The surface this binder came to cover consisted of a β-strand, a helix beside it and several surrounding loops, a mixture of hydrophobic, polar and charged groups. It belonged to a DUF3090 domain-containing protein from Actinomycetota, and the sequence used may represent just one domain.

The target was: MIDVELPEPHHVTVGTVGEPGNRTFFVQAQDEDALVTLVLEKQQVGGIGDLLAQLLARVDDRPATDWDRAAMALRDPVEPRWRVGELGVGIDDEGVRFVLEFTELLLVDDEADLDELPEPREVRVWCNQDQARRLAAHADELVGQGRPRCQLCGRPMAADGSHVCPSTNGHGRLTR

The starting minibinder, 69 residues long, was: QETVDFDFRIISVKSDDGYYYFILTYYYYYKNDGGNPIIFLYFAAAYTKKQAEKLKKRLIKRAKRKLLQ

Backbone model:
């Protein structure tokens, strides 16, 4: 169920609040009518960066643009609507606009019936290439501190040495 | 086209909010109405391994439905 869709946001970013060891991460988008904030994990922030970089490589080989950290700051109030479980990134027919899709995390008790779970809420955010490029770079900076970098794509590795690498197209087998 | 193989992995990660299990996947989706492809890459998260296993089954089921559209 679509909770909010932002077709032309003025602001799309990720950010963090809190102290080292107790930081909370957020994704945020804003247009004229709404400010949407969702809470997510650091690895999901890295995933946004990795997915955007993969799609950007398909349409534009320019290096990441410089960005103004103040322009990418979270906007007040930082009040998340819900926690992100699933995220997806798509690109439109012309390769001009990117879509970010966030799906609510539904927590499942060990005894819960998976078929009786409610339909998760969804947020959809559209952004242009410049916004996507800045968001990818900002996400990478937020999660990249103190971690080794993947030699194939340059993105930070997870603490266990893994990551979703855009250069490898994933490792799952797809049939059409 | 009935067959879809998904390589979902469950890993454990220490998060800022506690202990966490991630379901990592790469999922490629075409629209068949003559439009350009839409690429979805999925991350999903759960707080326990049991929840992650249940969520993985749900994600496979949802992904199959999306491909049938």
């Amino acid at each position: 169920m679509i909770d909010v869709e932002l077709p032309e946001p003025h602001h799309v970013t990720v950010g963090t609040v809190g102290e080292p060891g107790n930081r909370t991460f957020f994704v945020q988008a804003q247009d004229e009518d709404a400010l949407v904030t969702l809470v997510l994990e650091k690895q999901q922030v890295g995933g946004i960066g990795d997915l955007l970089a993969q799609l950007l490589a398909r349409v534009d080989d320019r290096p990441a643009t410089d960005w103004d950290r103040a322009a990418m700051a979270l906007r007040d109030p930082v009040e998340p609507r819900w926690r992100v479980g699933e995220l997806g990134v798509g690109i439109d027919d012309e390769g001009v606009r990117f879509v970010l899709e966030f799906t609510e995390l539904l927590l499942v008790d060990d005894e819960a019936d998976l078929d009786e779970l409610p339909e998760p809420r969804e947020v959809r955010v559209w952004c242009n290439q410049d916004q996507a490029r800045r968001l990818a770079a900002h996400a990478d900076e937020l999660v990249g501190q103190g971690r080794p970098r993947c030699q194939l794509c340059g993105r930070p590795m997870a603490a266990d040495g893994s990551h979703v690498c855009p250069s490898t197209n994933g490792h799952g087998r797809l049939t059409r | 086209q009935e067959t879809v193989d998904f390589d979902f992995r469950i890993i454990s990660v220490k998060s800022d909010d506690g202990y966490y299990y991630f379901i990592l996947t790469y999922y490629y989706y075409y629209k068949n109405d003559g439009g350009n492809p839409i690429i979805f890459l999925y991350f999903a998260a759960a707080y326990t391994k049991k929840q992650a296993e249940k969520l993985k089954k749900r994600l496979i089921k949802r992904a199959k439905r999306k491909l049938l559209q």

Every structure and outcome here was computed rather than measured, with each effect judged by comparing predicted interfaces. Each round made mutations in the parent sequence, meaning the best binder up to that point. At the outset, the prediction could not place the binder on the target with confidence.

Round one tried Q1I+L41F+T48V, and the variant ranked lower. It made two loop residues hydrophobic and put an aromatic ring on the binder's third strand. Neither design had a reliable placement, so no contacts could explain the drop, and the starting design remained the parent sequence.

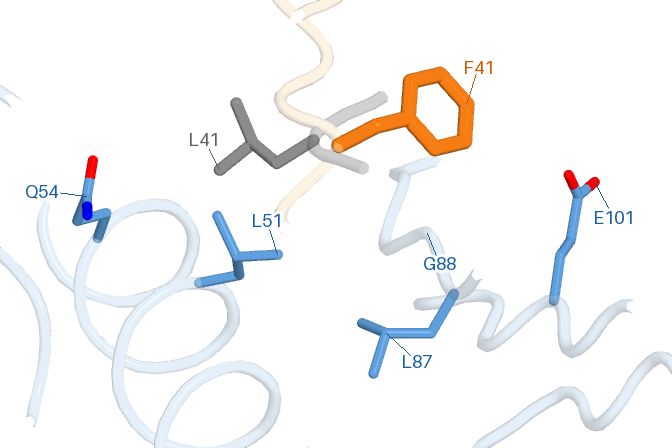
The binder's L41F mutation is shown with target residues L51, Q54, L87, G88 and E101, with the old side chain in gray, the new one in orange and the target's residues in blue. Each close-up shows one of several predicted models, with close polar atoms joined by dashes; the discussion ignores those that don't recur across predictions.

Round two, S15D+A45L+Q51R, came out ahead in the prediction. The binder now had a definite position. Its L45, on the third strand, lay against the target's E41, Q43 and Q44, and R51, on its helix, hydrogen-bonded to the backbone of target L106. The binder's D15, in a loop, found no consistent partner. The longer leucine and arginine may have supplied reach that was missing before, though neither was tested alone. All three mutations were carried forward.

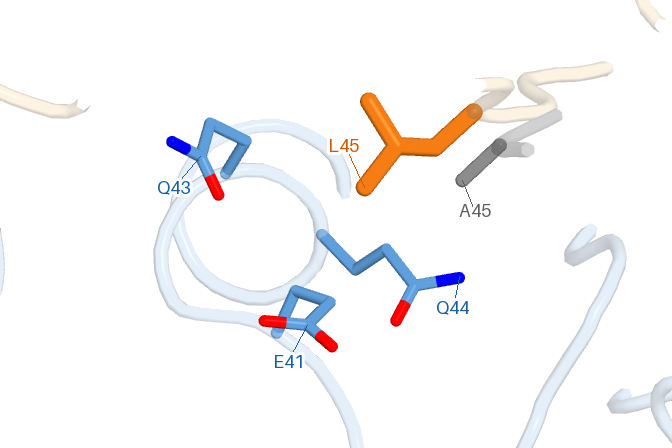
A45L on the binder is shown with target residues E41, Q43 and Q44.

With T48V+R51I+K61M in round three, predicted binding was greatly reduced. In the parent sequence, T48 had hydrogen-bonded to target D110, R51 had bonded to the backbone of target L106, and K61 had formed a salt bridge with target D115. Hydrophobic side chains could make none of these bonds, and the binder's placement became uncertain again. This acidic stretch of the target seemed to need polar partners, and the set was dropped.

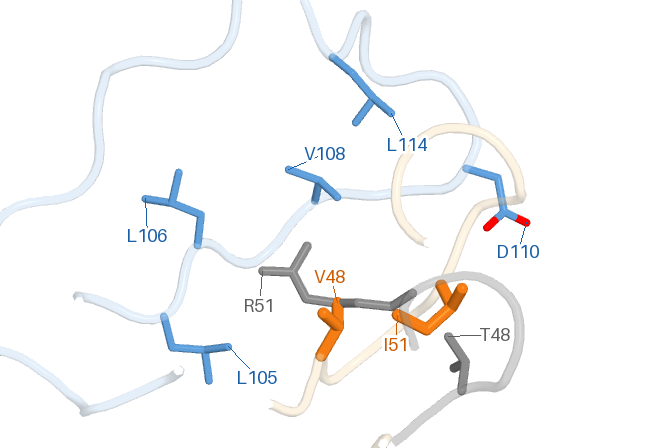
The binder mutations R51I and T48V appear with target residues L105, L106, V108, D110 and L114.

Round four introduced S12H+L41Y+L59F and left predicted binding essentially unchanged. Like the leucine before it, the binder's Y41 met target L51 and L55 and made a backbone hydrogen bond with target V89, but it lost target Q54. Binder F59 kept the contact with target E86, and binder H12 only grazed target T175. The binder shifted and gave up some contacts with target Q43 and E86, at no evident net cost. The parent sequence stayed.

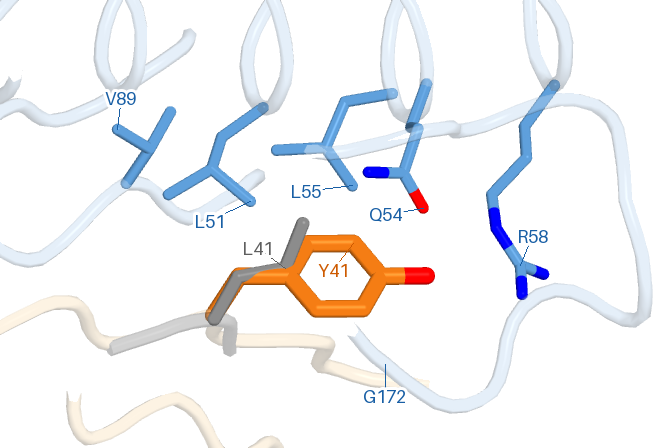
L41Y on the binder is drawn with target residues including L51, Q54, L55 and V89.

Round five made the single mutation L41I, which ranked far higher. The isoleucine kept the contacts with target L51 and L55 and the backbone bond to target V89. The binder moved, bringing its L24 against target L51 and its I38 against target D92, while a few other contacts lapsed. Isoleucine, branched at its β-carbon, generally favors strands more than leucine or the aromatic residues do, so it may have steadied the pairing with the target's strand. That was an inference, since the contacts alone hardly explained so large a gain. L41I joined the parent sequence.

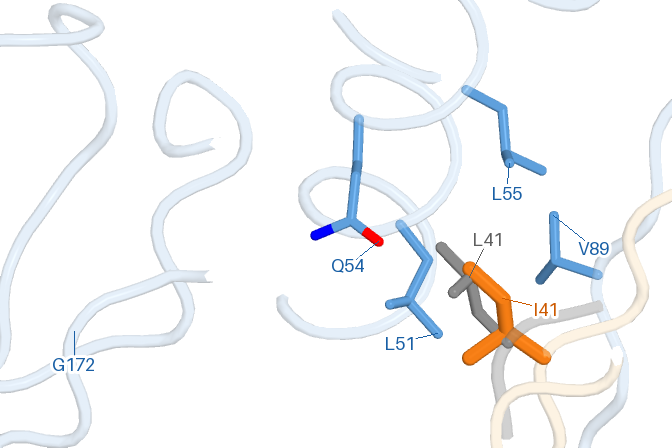
The binder's L41I mutation is shown with target residues L51, Q54, L55, V89 and G172.

In round six, R9K+I39E+K66R came out behind. The binder's I39, on the third strand, had rested against target L55, R58 and I91. Glutamate kept the backbone bond to target I91 but exchanged that packing for a salt bridge with target R58. Binder K9 picked up target P166, and binder R66 preserved a salt bridge with target E101. The new charge pair probably failed to repay the lost nonpolar contact, and none of the mutations was kept.

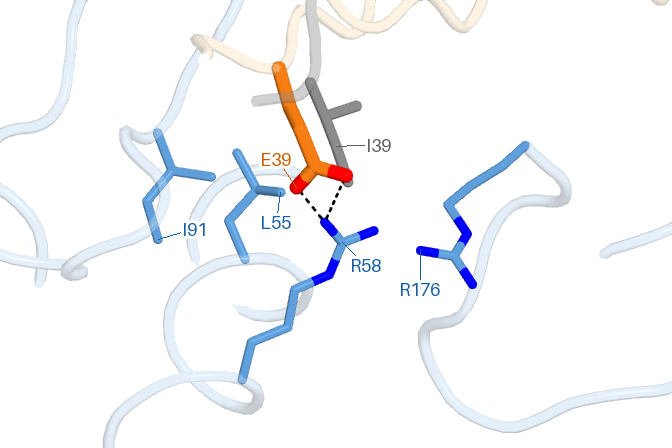
I39E on the binder appears with target residues L55, R58, I91 and R176.

Round seven tested L55K alone, and predicted binding was reduced. This leucine on the binder's helix had leaned on target L114, whereas lysine only brushed target G85 and L105. The shifted binder gained a hydrogen bond to target E101 and a salt bridge to target D110, but these apparently did not make up for losing the hydrophobic pair. The leucine was retained.

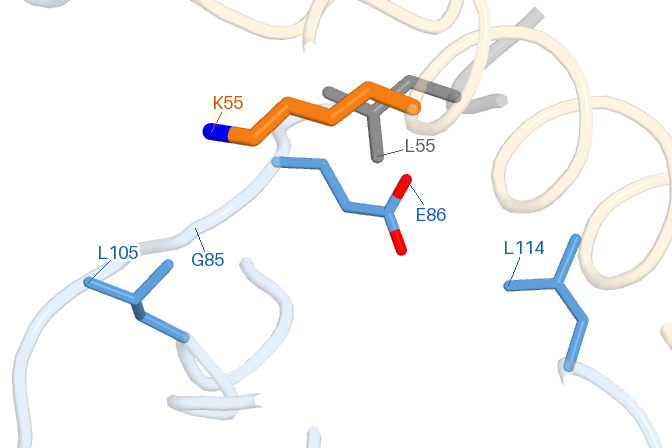
The binder's L55K mutation is drawn with target residues G85, E86, L105 and L114.

D16Y+F40M, in round eight, probably ranked lower, although the result left some doubt. The binder's F40 had covered target G90 and V99, and methionine spread further, to target G88, V89 and E101. In the binder's loop, Y16 lost the aspartate's faint contact with target A159. A flat ring may have suited the space over a glycine better than a flexible chain, but the second mutation and a shift of the binder clouded that reading. The parent sequence stood.

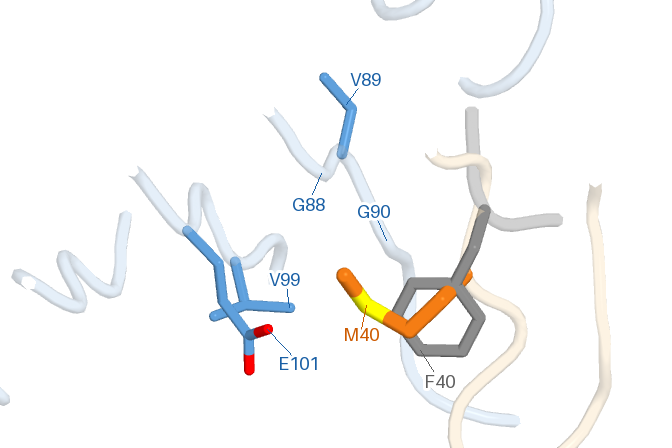
F40M on the binder is shown with target residues G88, V89, G90, V99 and E101.

Round nine brought Y19E+F43L, and predicted binding improved. Binder position 19 had no lasting contact before or after. On the third strand, L43 kept the phenylalanine's contacts with target G47, L51 and L87, including the backbone bond, and let go of target Q44. As the binder resettled, its F22 reached target G47, its D15 met target R147 and its Y42 hydrogen-bonded to target E101, while some other contacts were lost. The smaller leucine may have fitted more easily between the target's helix and strand, though its effect was not isolated. Both mutations were kept.

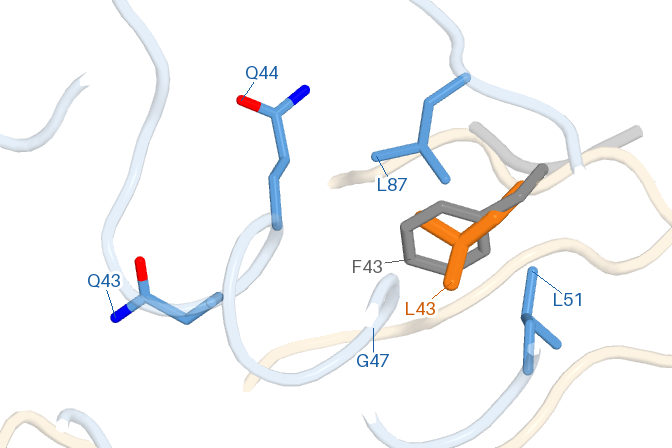
The binder's F43L mutation appears with target residues Q43, Q44, G47, L51 and L87.

Round ten, R9Y+Y26S+I39F, fell far behind in the prediction. Shortening the binder's Y26 removed its hydrogen bond to target Q54, and binder Y9 lost a marginal contact with target L174. Binder F39 still met target L55 and R58, but the binder moved and its K31 lost a salt bridge with target D93. The missing hydrogen bond or the bulkier ring could have been responsible. The set was discarded.

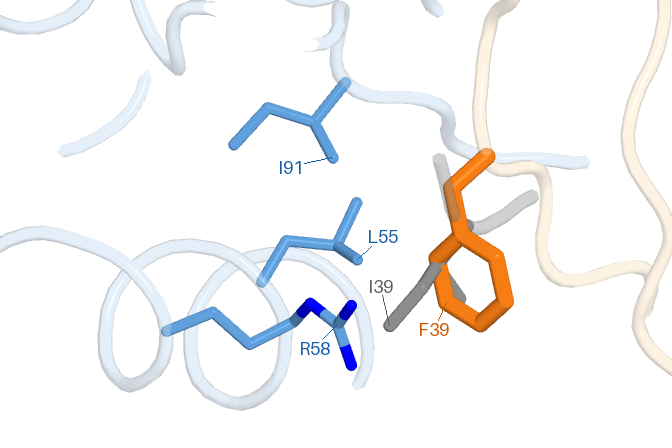
I39F on the binder is drawn with target residues L55, R58 and I91.

Round eleven made I39Q on its own, and it ranked far lower. Glutamine retained the backbone bond to target I91 and hydrogen-bonded to target R58, but the isoleucine's packing against target L55 and R58 was gone. The binder again shifted and lost its salt bridge to target D93. With only one mutation involved, this was good evidence that the site preferred a hydrophobic side chain to an extra hydrogen bond. The parent sequence kept I39.

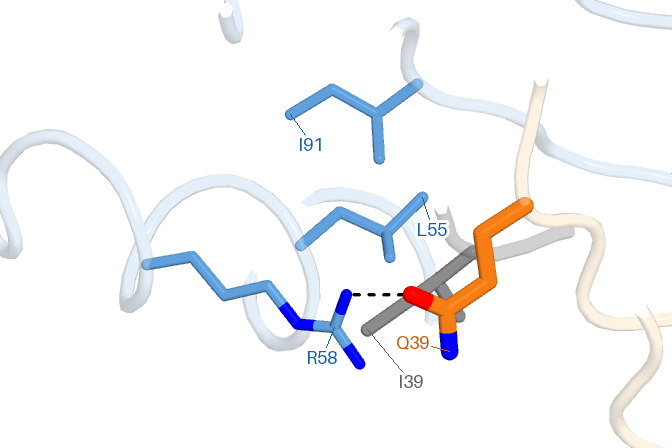
The binder's I39Q mutation is shown with target residues L55, R58 and I91.

In round twelve, D16P+A44L+K54R ranked higher. The binder's A44 had scarcely reached target E86, and leucine now lay against it. On the binder's helix, K54 had hydrogen-bonded to the backbone of target D110, whereas arginine rested on that residue and formed a salt bridge with it. Binder P16 gave up a contact with target G146. Fuller packing, the charge pair or a stiffer loop could each have helped, and all three mutations entered the parent sequence.

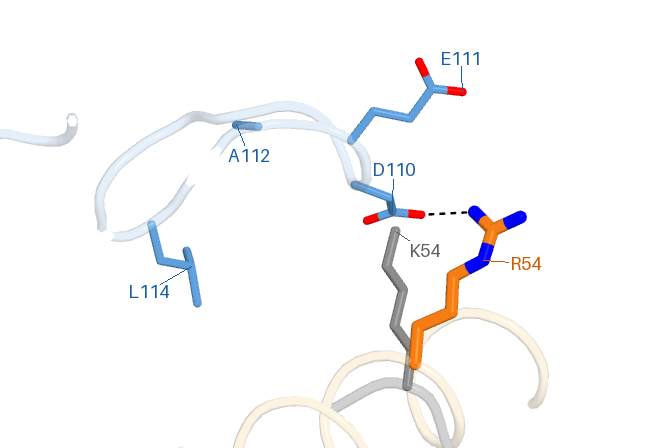
K54R on the binder appears with target residues D110, E111, A112 and L114.

Round thirteen combined I11E+I38V+I39Q, and predicted binding was sharply reduced. This time the binder's Q39 lost both the side-chain packing and the backbone bond, and merely skimmed target I91. Binder position 38 moved from target D93 to D92, binder E11 lost a light contact with target V164, and binder Y26 no longer bonded to target Q54. The result agreed with that of I39Q alone, although the other mutations may have contributed. Nothing was carried forward.

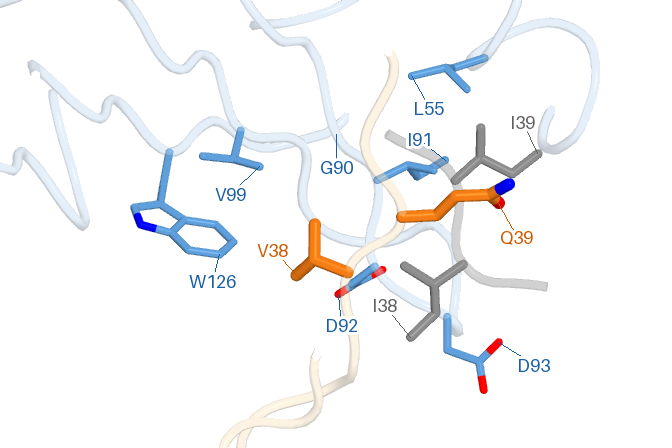
The binder mutations I39Q and I38V are drawn with target residues including L55, I91, D92 and D93.

D15P was the only mutation in round fourteen, and it came out far behind. The binder's D15 had only a glancing contact with target R147, yet with proline the binder could no longer be placed reliably. So small a contact did not explain the loss. Proline, with its restricted backbone and no amide hydrogen, may have distorted the loop just after the first strand, particularly beside the binder's P16. The aspartate stayed.

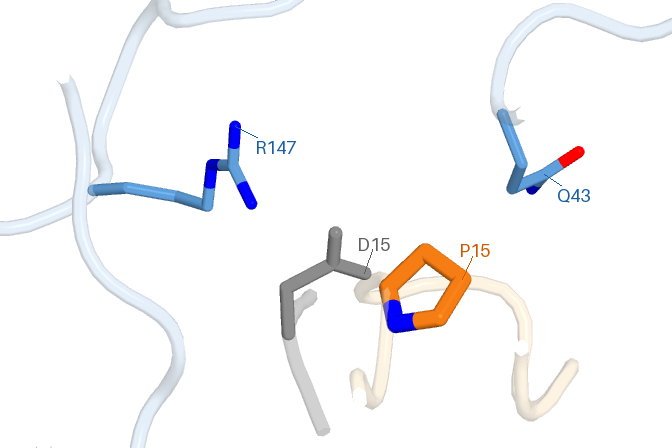
The binder's D15P variant is laid onto the parent sequence's pose, with target residues Q43 and R147.

Round fifteen tried D17T+P37R+Y42M, which ranked lower. The binder's Y42 had lain across target E86, G88 and E101 and hydrogen-bonded to the last of these, while methionine made only slight contact with the target's strand. Binder T17 traded a salt bridge with target K42 for a hydrogen bond to target Q43. Binder R37 gained a backbone bond and a salt bridge with target D93, but binder K31 lost its hold on that residue. The losses seemed to outweigh the gains, and the set was rejected.

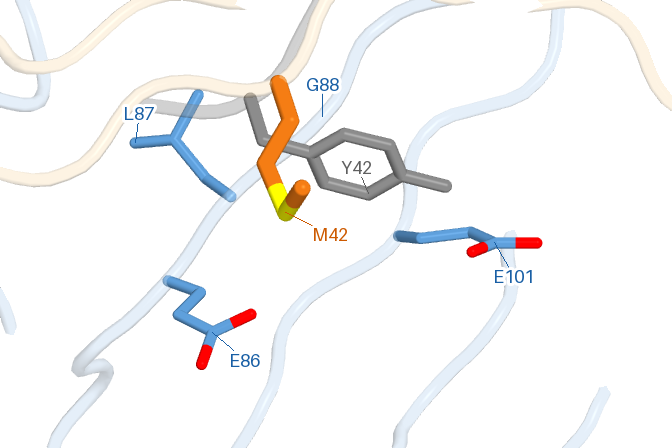
Y42M on the binder is shown with target residues E86, L87, G88 and E101.

The best design was therefore the one from round twelve, which carried S15D+D16P+Y19E+L41I+F43L+A44L+A45L+Q51R+K54R. It ranked far higher than the start and had a confidently predicted interface.

Its sequence was: QETVDFDFRIISVKDPDGEYYFILTYYYYYKNDGGNPIIFIYLLLAYTKKRAERLKKRLIKRAKRKLLQ

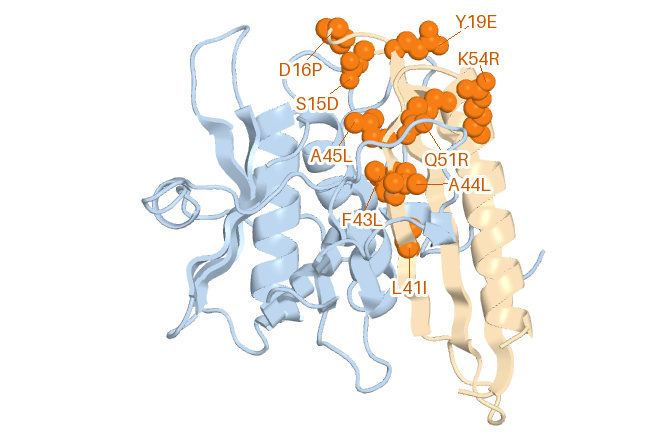
The whole final complex is shown with the target in pale blue, the binder in pale orange and the side chains that differ from the start as orange spheres.

What the predictions favored was a binder strand paired with the target's strand, with binder positions 39, 41 and 43 making backbone hydrogen bonds to target I91, V89 and L87. Facing the target's helix, they favored aliphatic side chains: isoleucine at 39 and 41, each supported by a single mutation, and leucine at 43 and 45, supported only in combinations. On the strand's other face, the best binder had aromatic F40 and Y42 over target G90 and G88, and L44 against target E86.

Around that core, the favored design matched charges. Arginines on the binder's helix met target E86, D110 and D115, binder K31 met target D93, and binder D17 met target K42, while binder Y26 added a hydrogen bond to target Q54. The predictions argued against a polar residue at binder position 39, lysine at 55, proline at 15, and stripping the polar side chains that faced the target's acidic stretch, and they did not reward new polar bonds that came at the expense of hydrophobic packing.